# Shaping a nanobody against a cellobiose transporter subunit

The surface this nanobody covers is a patch of helices and loops on subunit IIB of the Aerococcus PTS cellobiose transporter. It brings together a helix near the start of the target chain, a short stretch from the middle, and a proline-rich segment toward the end.

Target sequence: MKKVLIVCAGGMSSSLVAKKATALFQTAGKAIEVNATSVYAGQKAIEDDQFDLYLVSPQTRMFFDQLAKFANRMHKPIAKIPPQAYVPLPRQTQMLADLIEVHLENR

Starting nanobody: EVQLVESGGGLVQPGGSLRLSCAASGFTSSDNDGIGWVRRAPGKGEELVAYLILEGSTTWYADSVKGRFTISADISKNTAYLQMNSLRVEDTAVYYCARFSLAPGDIDESIYWGQGTLVTVSS

Here is the predicted structure of the unmutated complex.
Amino acid sequence: MKKVLIVCAGGMSSSLVAKKATALFQTAGKAIEVNATSVYAGQKAIEDDQFDLYLVSPQTRMFFDQLAKFANRMHKPIAKIPPQAYVPLPRQTQMLADLIEVHLENR
Amino acid sequence: EVQLVESGGGLVQPGGSLRLSCAASGFTSSDNDGIGWVRRAPGKGEELVAYLILEGSTTWYADSVKGRFTISADISKNTAYLQMNSLRVEDTAVYYCARFSLAPGDIDESIYWGQGTLVTVSS
């Protein structure tokens, strides 16, 4: 099971975007789970080396450099989500899923 | 109880302008909401043409409309807008607004859709 974390605004549980992406992977028979959390909790998760890939949402993109320092220290990939992939509609969810697979495969 | 109502569609000549509105009711407003405009032309699938994340005013436009359409919102009126300029025949479609939460942990996992407003661009 590969674990992916989206850093976004708000609390510490999954978001609609993350849930849609996880459901898409489950339907495709791929062992990838996508979760979402806040910037503070996300930084903590990176420091504790809890995930295989980190993604930064469009609304938290100003924190990318800060989060990347921690992810790079742990030798884990981190990437920004383009705005059109951060939409819980079918084609956009597929865009997010494709982005996730590219970054997981290029490790 | 949650409703989105589009208005502002109609018949317009090529090169003209229209402003679509998407009035929301029954929502608890949140800075973490996403608002999109999706169009469906006859014989074609759905196309996301414009997208706005309320927090930080992040916008995105499809290449087919970039430079001609502008998405905006008035949070105090719980209303989103799509300003459509320099309209072309290929912009003819039913336009729907969609609204959804982008916050982690939001228990409202629904995507809310309006009923659509028709835009016809014809000479």
């Amino acid at each position: 099971m590969k674990k992916v974390l989206i850093v976004c605004a708000g609390g510490m549980s999954s978001s609609l975007v993350a849930k849609k992406a996880t459901a898409l992977f489950q339907t495709a028979g791929k062992a990838i789970e996508v979760n979402a959390t806040s910037v503070y909790a996300g930084q903590k998760a990176i420091e504790d080396d809890q995930f295989d890939l980190y993604l930064v949402s469009p609304q938290t993109r100003m924190f990318f450099d800060q989060l990347a320092k921690f992810a790079n220290r742990m030798h884990k990939p981190i990437a920004k989500i383009p705005p059109q992939a951060y939409v819980p509609l079918p084609r956009q969810t597929q865009m997010l899923a494709d982005l996730i697979e590219v970054h997981l495969e290029n490790r | 109880e949650v409703q989105l109502v589009e208005s502002g569609g109609g018949l317009v000549q090529p090169g003209g302008s229209l402003r679509l509105s998407c009035a929301a009711s029954g929502f608890t407003s949140s800075d973490n909401d996403g608002i999109g405009w999706v169009r469906r032309a006859p014989g074609k699938g759905e196309e996301l043409v414009a997208y706005l994340i309320l927090e930080g005013s992040t916008t995105w436009y499809a290449d087919s409309v970039k430079g001609r359409f502008t998405i905006s919102a008035d949070i105090s009126k719980n209303t989103a807008y799509l300003q459509m300029n320099s309209l072309r025949v290929e912009d003819t479609a039913v336009y729907y607004c969609a609204r959804f939460s982008l916050a982690p942990g939001d228990i409202d996992e629904s995507i809310y859709w309006g009923q659509g407003t028709l835009v016809t661009v014809s000479s």

Each variant is compared with the baseline, the best design up to that point. Nothing here is measured: the structures are computed, and every effect on binding is a prediction drawn from how a structure model rates the interface. Residues are numbered sequentially along each chain, without an antibody numbering scheme, and all mutations are in the binder.

## CDR3 and the target's first helix

S101D/P104A changes two residues in CDR3, the binder's third variable loop. S101 only grazes target L16, while P104 rests against target C8, A9, G10, G11 and A36. The pair ranks better and becomes the baseline.

The pose shifts. D101 still grazes target L16, but A104 now lies lightly against target S15, L16 and K19. Binder L102 gains a backbone hydrogen bond with target S15, I53 reaches target Y86, and F100 reaches target L89. In exchange, Y51 leaves target P83, L102 leaves target Y86, and G105 loses its backbone bond with target S14. Removing a rigid proline may let the loop settle differently, though neither mutation is tested alone.

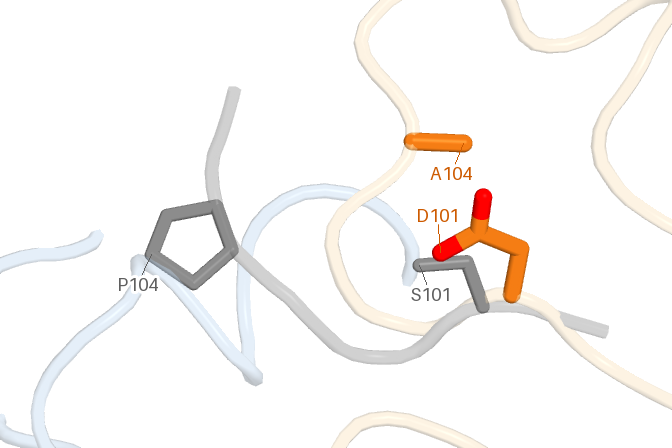
S101D/P104A with the old binder laid onto the new pose, old side chains in gray and new in orange; target residues, blue in other close-ups, are too distant to draw. In every panel, a dashed line is a polar contact in that particular model; the text counts only contacts that most of the models share.

N32T/L102T puts threonine into both CDR1 and CDR3. N32 contacts target S13. L102 lies against target S13 and P88, and its backbone hydrogen-bonds to the backbone of target S15 and L16. This variant ranks far worse. The binder can no longer be placed with confidence, and the result alone cannot say which mutation is responsible.

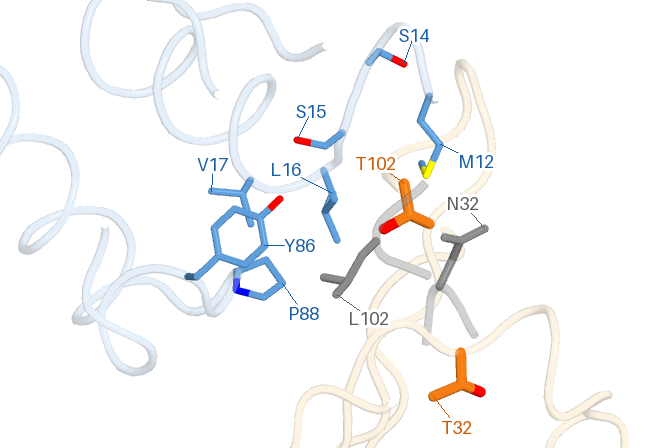
N32T/L102T with target M12, S14, S15, L16, V17, Y86 and P88.

L102T on its own alters the same leucine beside target S13 and P88, leaving N32 intact. The predicted effect is strongly negative, with no reliable pose, so this mutation is enough to do the damage. Threonine is shorter, more polar and branched next to the backbone. It probably fills the space poorly and may disturb the backbone pairing with the helix.

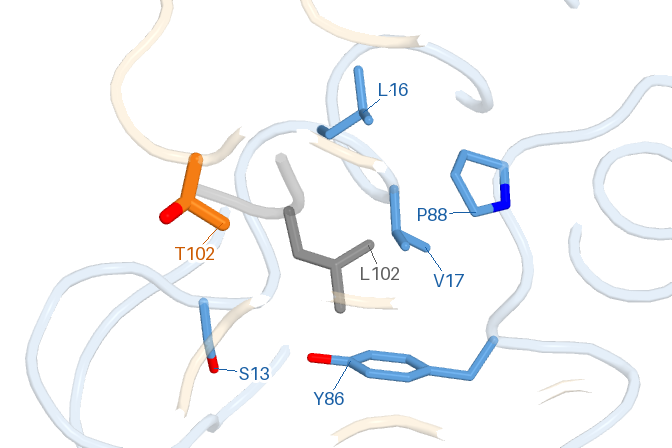
L102T laid onto the baseline pose, among target S13, L16, V17, Y86 and P88.

## Between the helix and the proline-rich loop

F100L replaces a CDR3 phenylalanine that lies across target V87, P88 and L89. It ranks far worse, and its placement on the target is uncertain. Leucine is also hydrophobic, which suggests that this nonpolar loop needs the breadth or flat face of the ring as well.

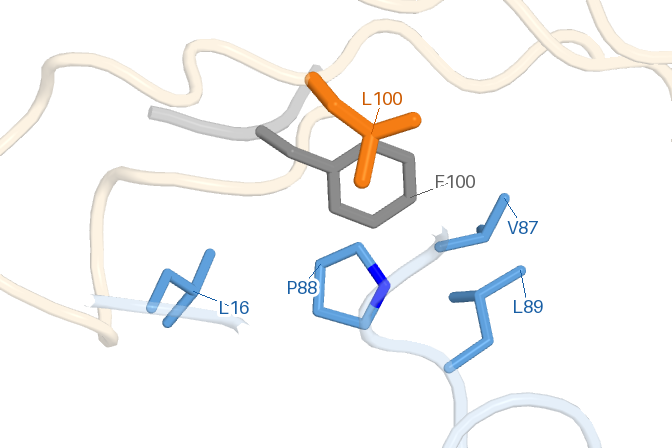
F100L beside target L16, V87, P88 and L89.

Y51F/I111Q combines a CDR2 mutation with one in CDR3. Y51 leans on target Y86 and V87 and hydrogen-bonds to the backbone of that Y86, while I111 brushes target L16, K20 and P88. The ranking is essentially unchanged, and the baseline stays.

F51 keeps only the contact with target V87, and Q111 skims target K20, P88 and L89. Binder L102 picks up target Y86 but loses its backbone bond with target S15. The tyrosine hydroxyl looks dispensable, although the two mutations could be offsetting each other.

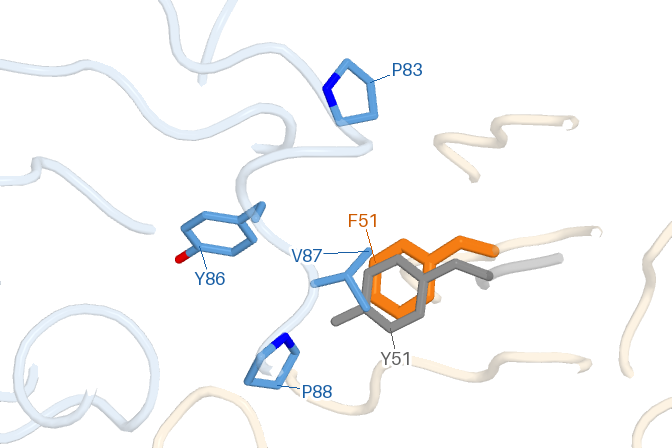
Y51F with target P83, Y86, V87 and P88.

F100H puts a different ring in place of the phenylalanine covering target V87, P88 and L89. The predicted effect is large and negative, and no dependable pose emerges. Histidine is flat but smaller and more polar, so a ring alone seems insufficient for this greasy surface.

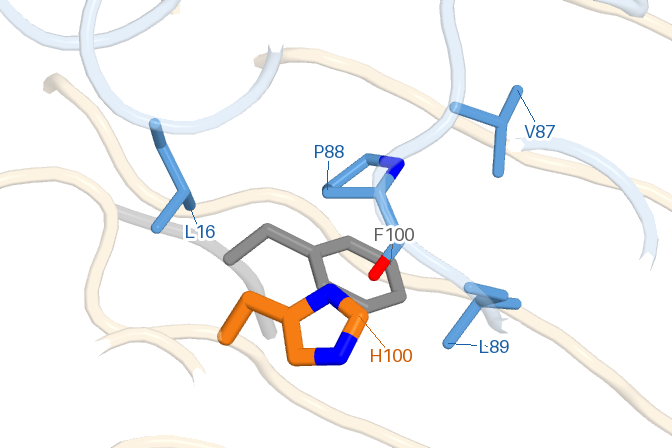
F100H near target L16, V87, P88 and L89.

L102R swaps the leucine between target S13 and P88 for arginine. It ranks far worse, leaving no trustworthy pose to inspect. A long, charged side chain is probably hard to accommodate here, since burying a charge means stripping away its water.

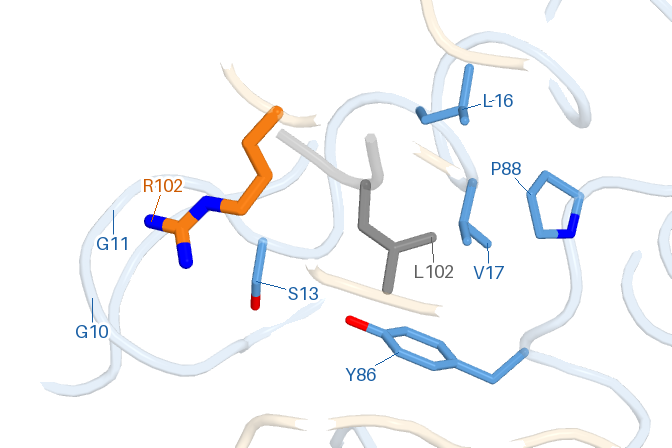
L102R laid onto the baseline pose, with target residues including S13, L16, V17, Y86 and P88.

A104S adds a hydroxyl to the CDR3 alanine that sits loosely by target S15, L16 and K19. The predicted effect is positive, and the mutation is carried forward. S104 makes a backbone-to-backbone hydrogen bond with target L16, and L102 regains contact with target Y86. Because the new bond uses the main chain, serine may help by adjusting the shape of the loop.

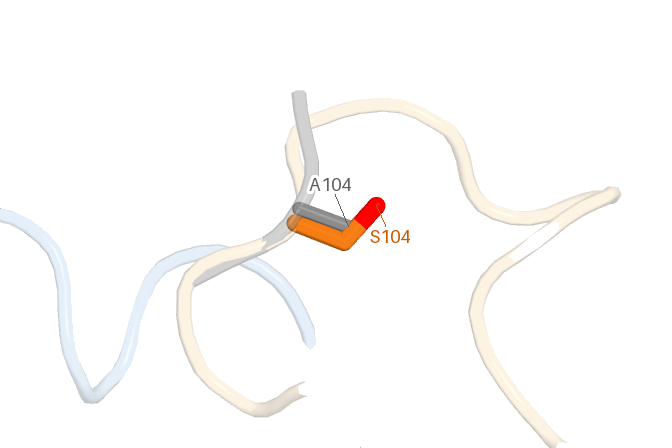
A104S, with no target residue near enough to be drawn.

Next door, A103G removes the methyl group from an alanine that contacts target M12. The variant ranks about level with the baseline and is not kept. G103 has only faint contact with target M12, S13 and S15, so the methyl appears to contribute little.

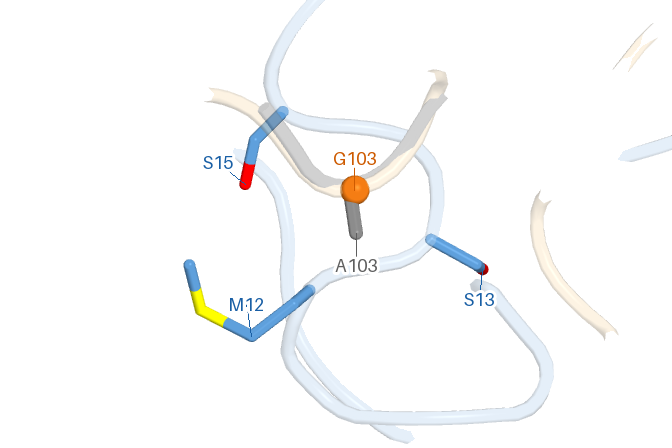
A103G beside target M12, S13 and S15.

F100Q exchanges the ring over target V87, P88 and L89 for a flexible amide side chain. It ranks far worse, and the binder's position is unresolved. As with leucine and histidine, the likely problem is the loss of a broad nonpolar face.

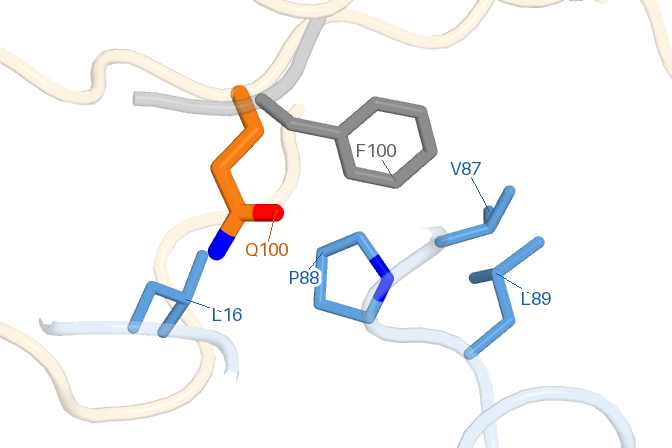
F100Q laid onto the baseline pose, with target L16, V87, P88 and L89.

## CDR2 and the middle of the target chain

T58I changes a CDR2 threonine that hydrogen-bonds to target R61 and touches target P83. This one ranks better and joins the baseline. The hydrogen bond is gone, but I58 nestles against target P58, Q59, R61 and P83. Isoleucine keeps threonine's branched shape and adds nonpolar surface. Contact with proline rings and the carbon stems of polar side chains plausibly outweighs a bond that water could also supply.

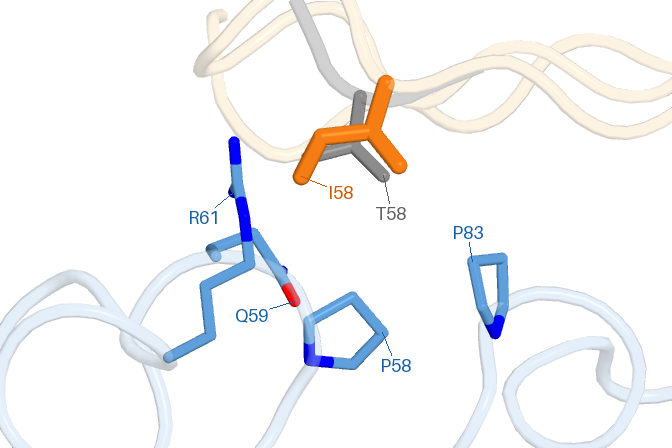
Binder mutation T58I among target P58, Q59, R61 and P83.

## CDR3 around target L16 and P88

I111L moves the branch point of a side chain that, in the current baseline, rests on target P88. The predicted effect is strongly negative. L111 finds no consistent contact with the target, though the backbone of binder G105 gains a hydrogen bond to target K19. Losing the proline contact may matter, but glutamine was tolerated here alongside Y51F in an earlier baseline, so the contacts do not fully explain the size of the drop.

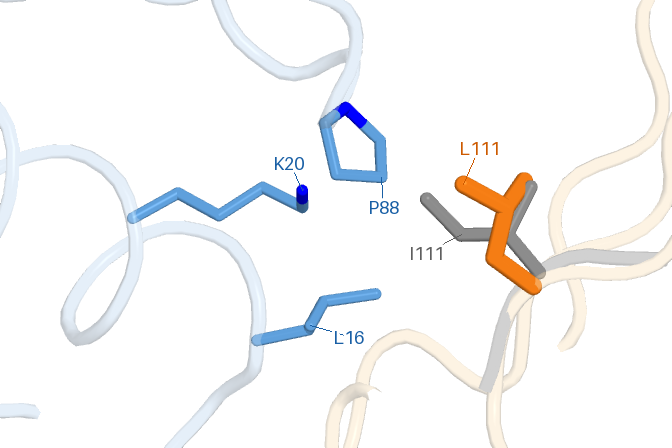
I111L with target L16, K20 and P88.

S104H places a ring on the residue whose backbone bonds to target L16. It ranks worse. H104 loses that bond and only brushes target S15 and L16, while binder I111 comes away from target P88. The bulkier residue may keep the loop from seating closely.

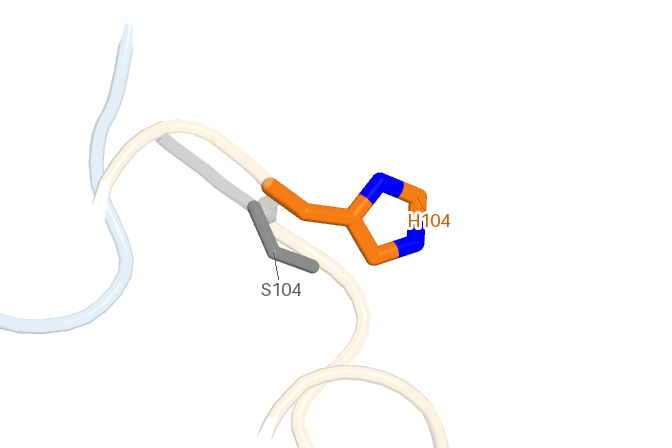
S104H, with no target residue within drawing distance.

F100L returns, now on a baseline that includes A104S and T58I, where the phenylalanine still spans target V87, P88 and L89. Again it ranks far worse.

This time there is a pose to read, and L100 holds only target P88. Binder I111 gains target L89, but A103 loses target M12 and S104 loses its backbone bond with target L16. The ring may therefore both cover the target's loop and help position the rest of CDR3 against the helix.

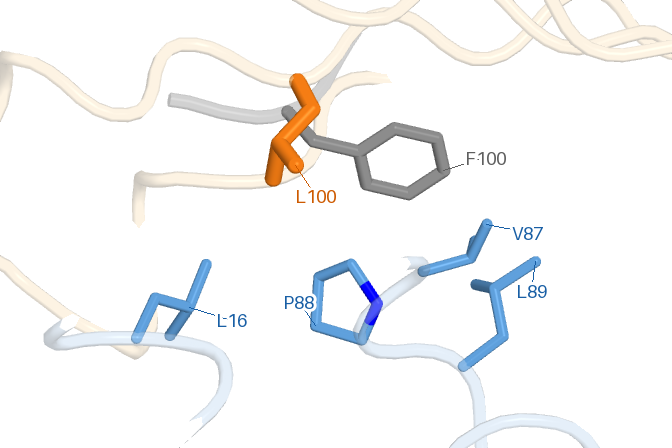
F100L in this baseline, beside target L16, V87, P88 and L89.

S110G strips the side chain from a CDR3 serine lying against target L16. The variant ranks better and becomes the baseline. G110 itself hardly meets that leucine, but binder S104 now presses against it, giving up their backbone bond. L102 gains a backbone bond with target S15, and I53 gains contact with target Y86. Glycine allows backbone angles that other residues resist, so the benefit probably comes from a better fit elsewhere.

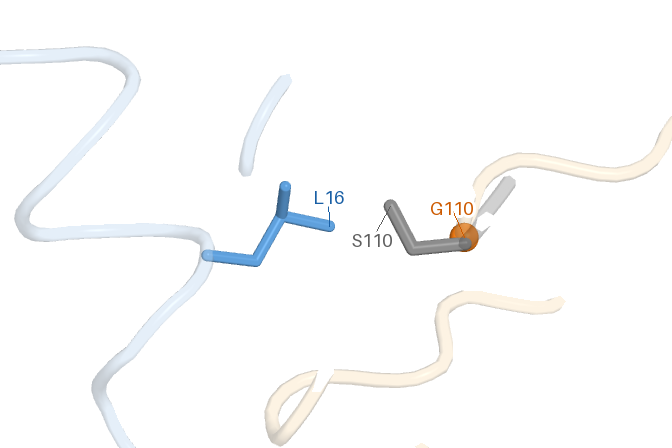
S110G next to target L16.

A103G/S104G puts two more glycines into the loop. A103 touches target M12, while S104 contacts target L16 and hydrogen-bonds through its backbone to target S15. The predicted effect is negative.

Both glycines make only glancing contacts, G103 with target M12, S13 and S15 and G104 with target S15, L16 and K19. Binder G105 gains a backbone bond to target K19. Since A103G was neutral earlier, suspicion falls on S104G or on the combined flexibility of a glycine run, but this variant cannot separate them.

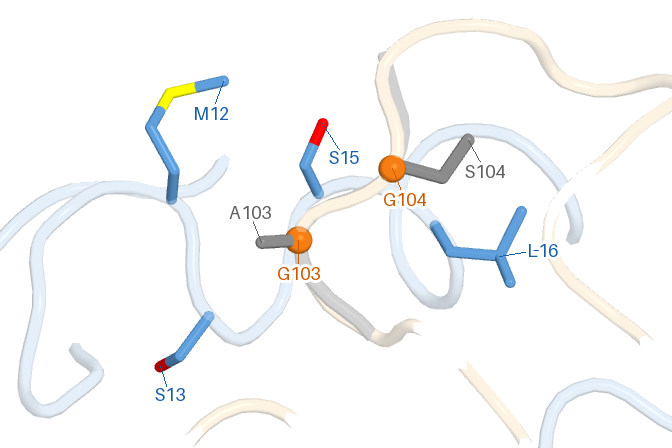
A103G/S104G with target M12, S13, S15 and L16.

L102F enlarges the leucine that now sits against target Y86 and P88, its backbone bonded to target S15 and L16. It ranks worse. F102 preserves the backbone bonds and the contact with target Y86, but trades target P88 for V17, and binder Y51 picks up target P83. Staying hydrophobic seems less disruptive than threonine or arginine were, yet leucine's shape apparently suits the space better.

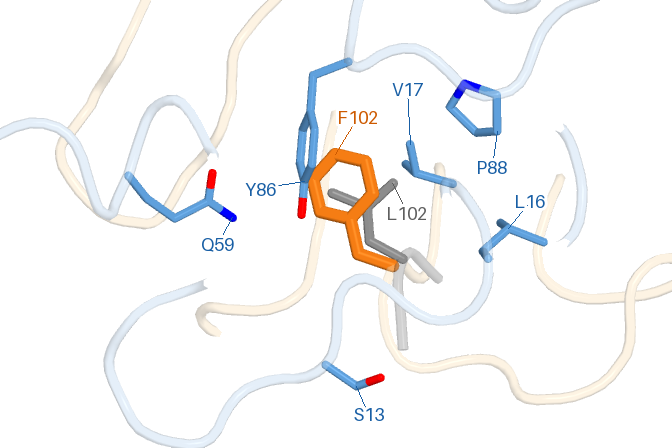
L102F among target S13, L16, V17, Q59, Y86 and P88.

## Beside target Y86 and at the helix edge

Y51R replaces the CDR2 tyrosine that contacts target Y86 and V87 and bonds to the backbone of the former. The predicted effect is sharply negative.

R51 keeps the hydrogen bond and the contact with target V87, but no longer lies against target Y86. Elsewhere, W60 gains target P83, the G105 backbone bonds to target K19, and S104 slips off target L16. Phenylalanine also lost the contact with target Y86 without an evident penalty, so the likelier cause is arginine's charge or its lack of an aromatic ring.

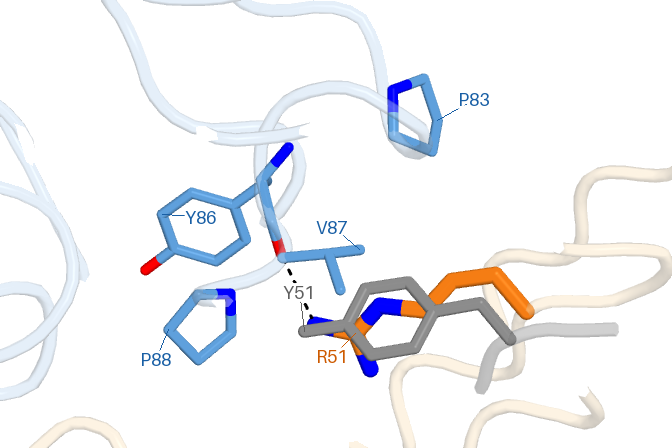
Y51R with target P83, Y86, V87 and P88.

E109V makes a nonpolar residue of a CDR3 glutamate that only skirts target L16. The ranking holds about steady, and the mutation is not adopted. V109 is just as loosely engaged with that leucine, suggesting that this side chain matters little in the current pose.

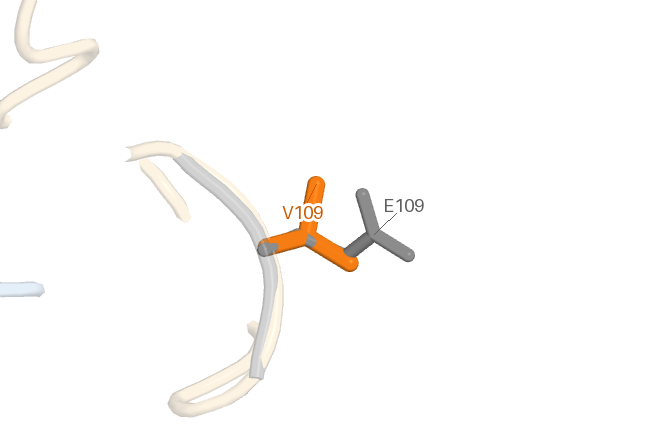
E109V, with no target residue close enough to appear.

## The interface as a whole

The best design carries S101D/P104S/T58I/S110G, with position 104 reached by way of alanine. It ranks far better than the start, and its interface is predicted with confidence.

Final nanobody: EVQLVESGGGLVQPGGSLRLSCAASGFTSSDNDGIGWVRRAPGKGEELVAYLILEGSITWYADSVKGRFTISADISKNTAYLQMNSLRVEDTAVYYCARFDLASGDIDEGIYWGQGTLVTVSS

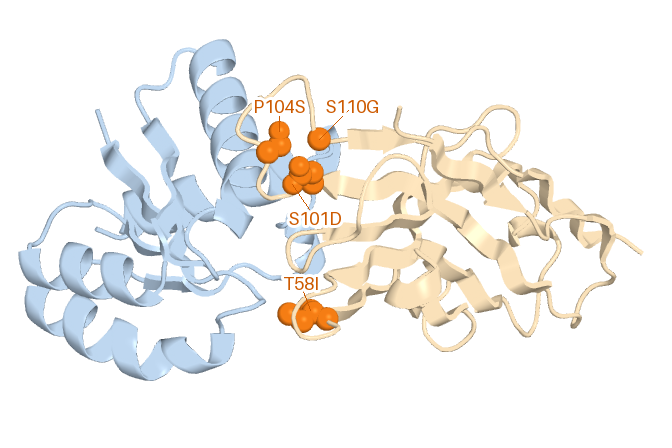
The final complex, with the target in pale blue, the binder in pale orange and the side chains that differ from the start as orange spheres.

The predictions favor well-shaped hydrophobic cover for the target loop from Y86 to L89. That means phenylalanine at binder position 100, leucine at 102 and an aromatic ring at 51, where the hydroxyl seems optional. Isoleucine is preferred to leucine at binder position 111, and to threonine at 58, where it bridges the target's middle stretch and P83. Binder L48, I53, W60 and W113 add further contacts, though no variant tests them.

Along the target's first helix, the favored binder offers its CDR3 backbone for hydrogen bonds to target S15 and L16, with serine at 104 and glycine at 110. Binder positions 103 and 109 each tolerate the single mutation tried. The predictions argue against smaller or more polar residues at 100, threonine, arginine or phenylalanine at 102, arginine at 51, histidine at 104, and glycines at both 103 and 104.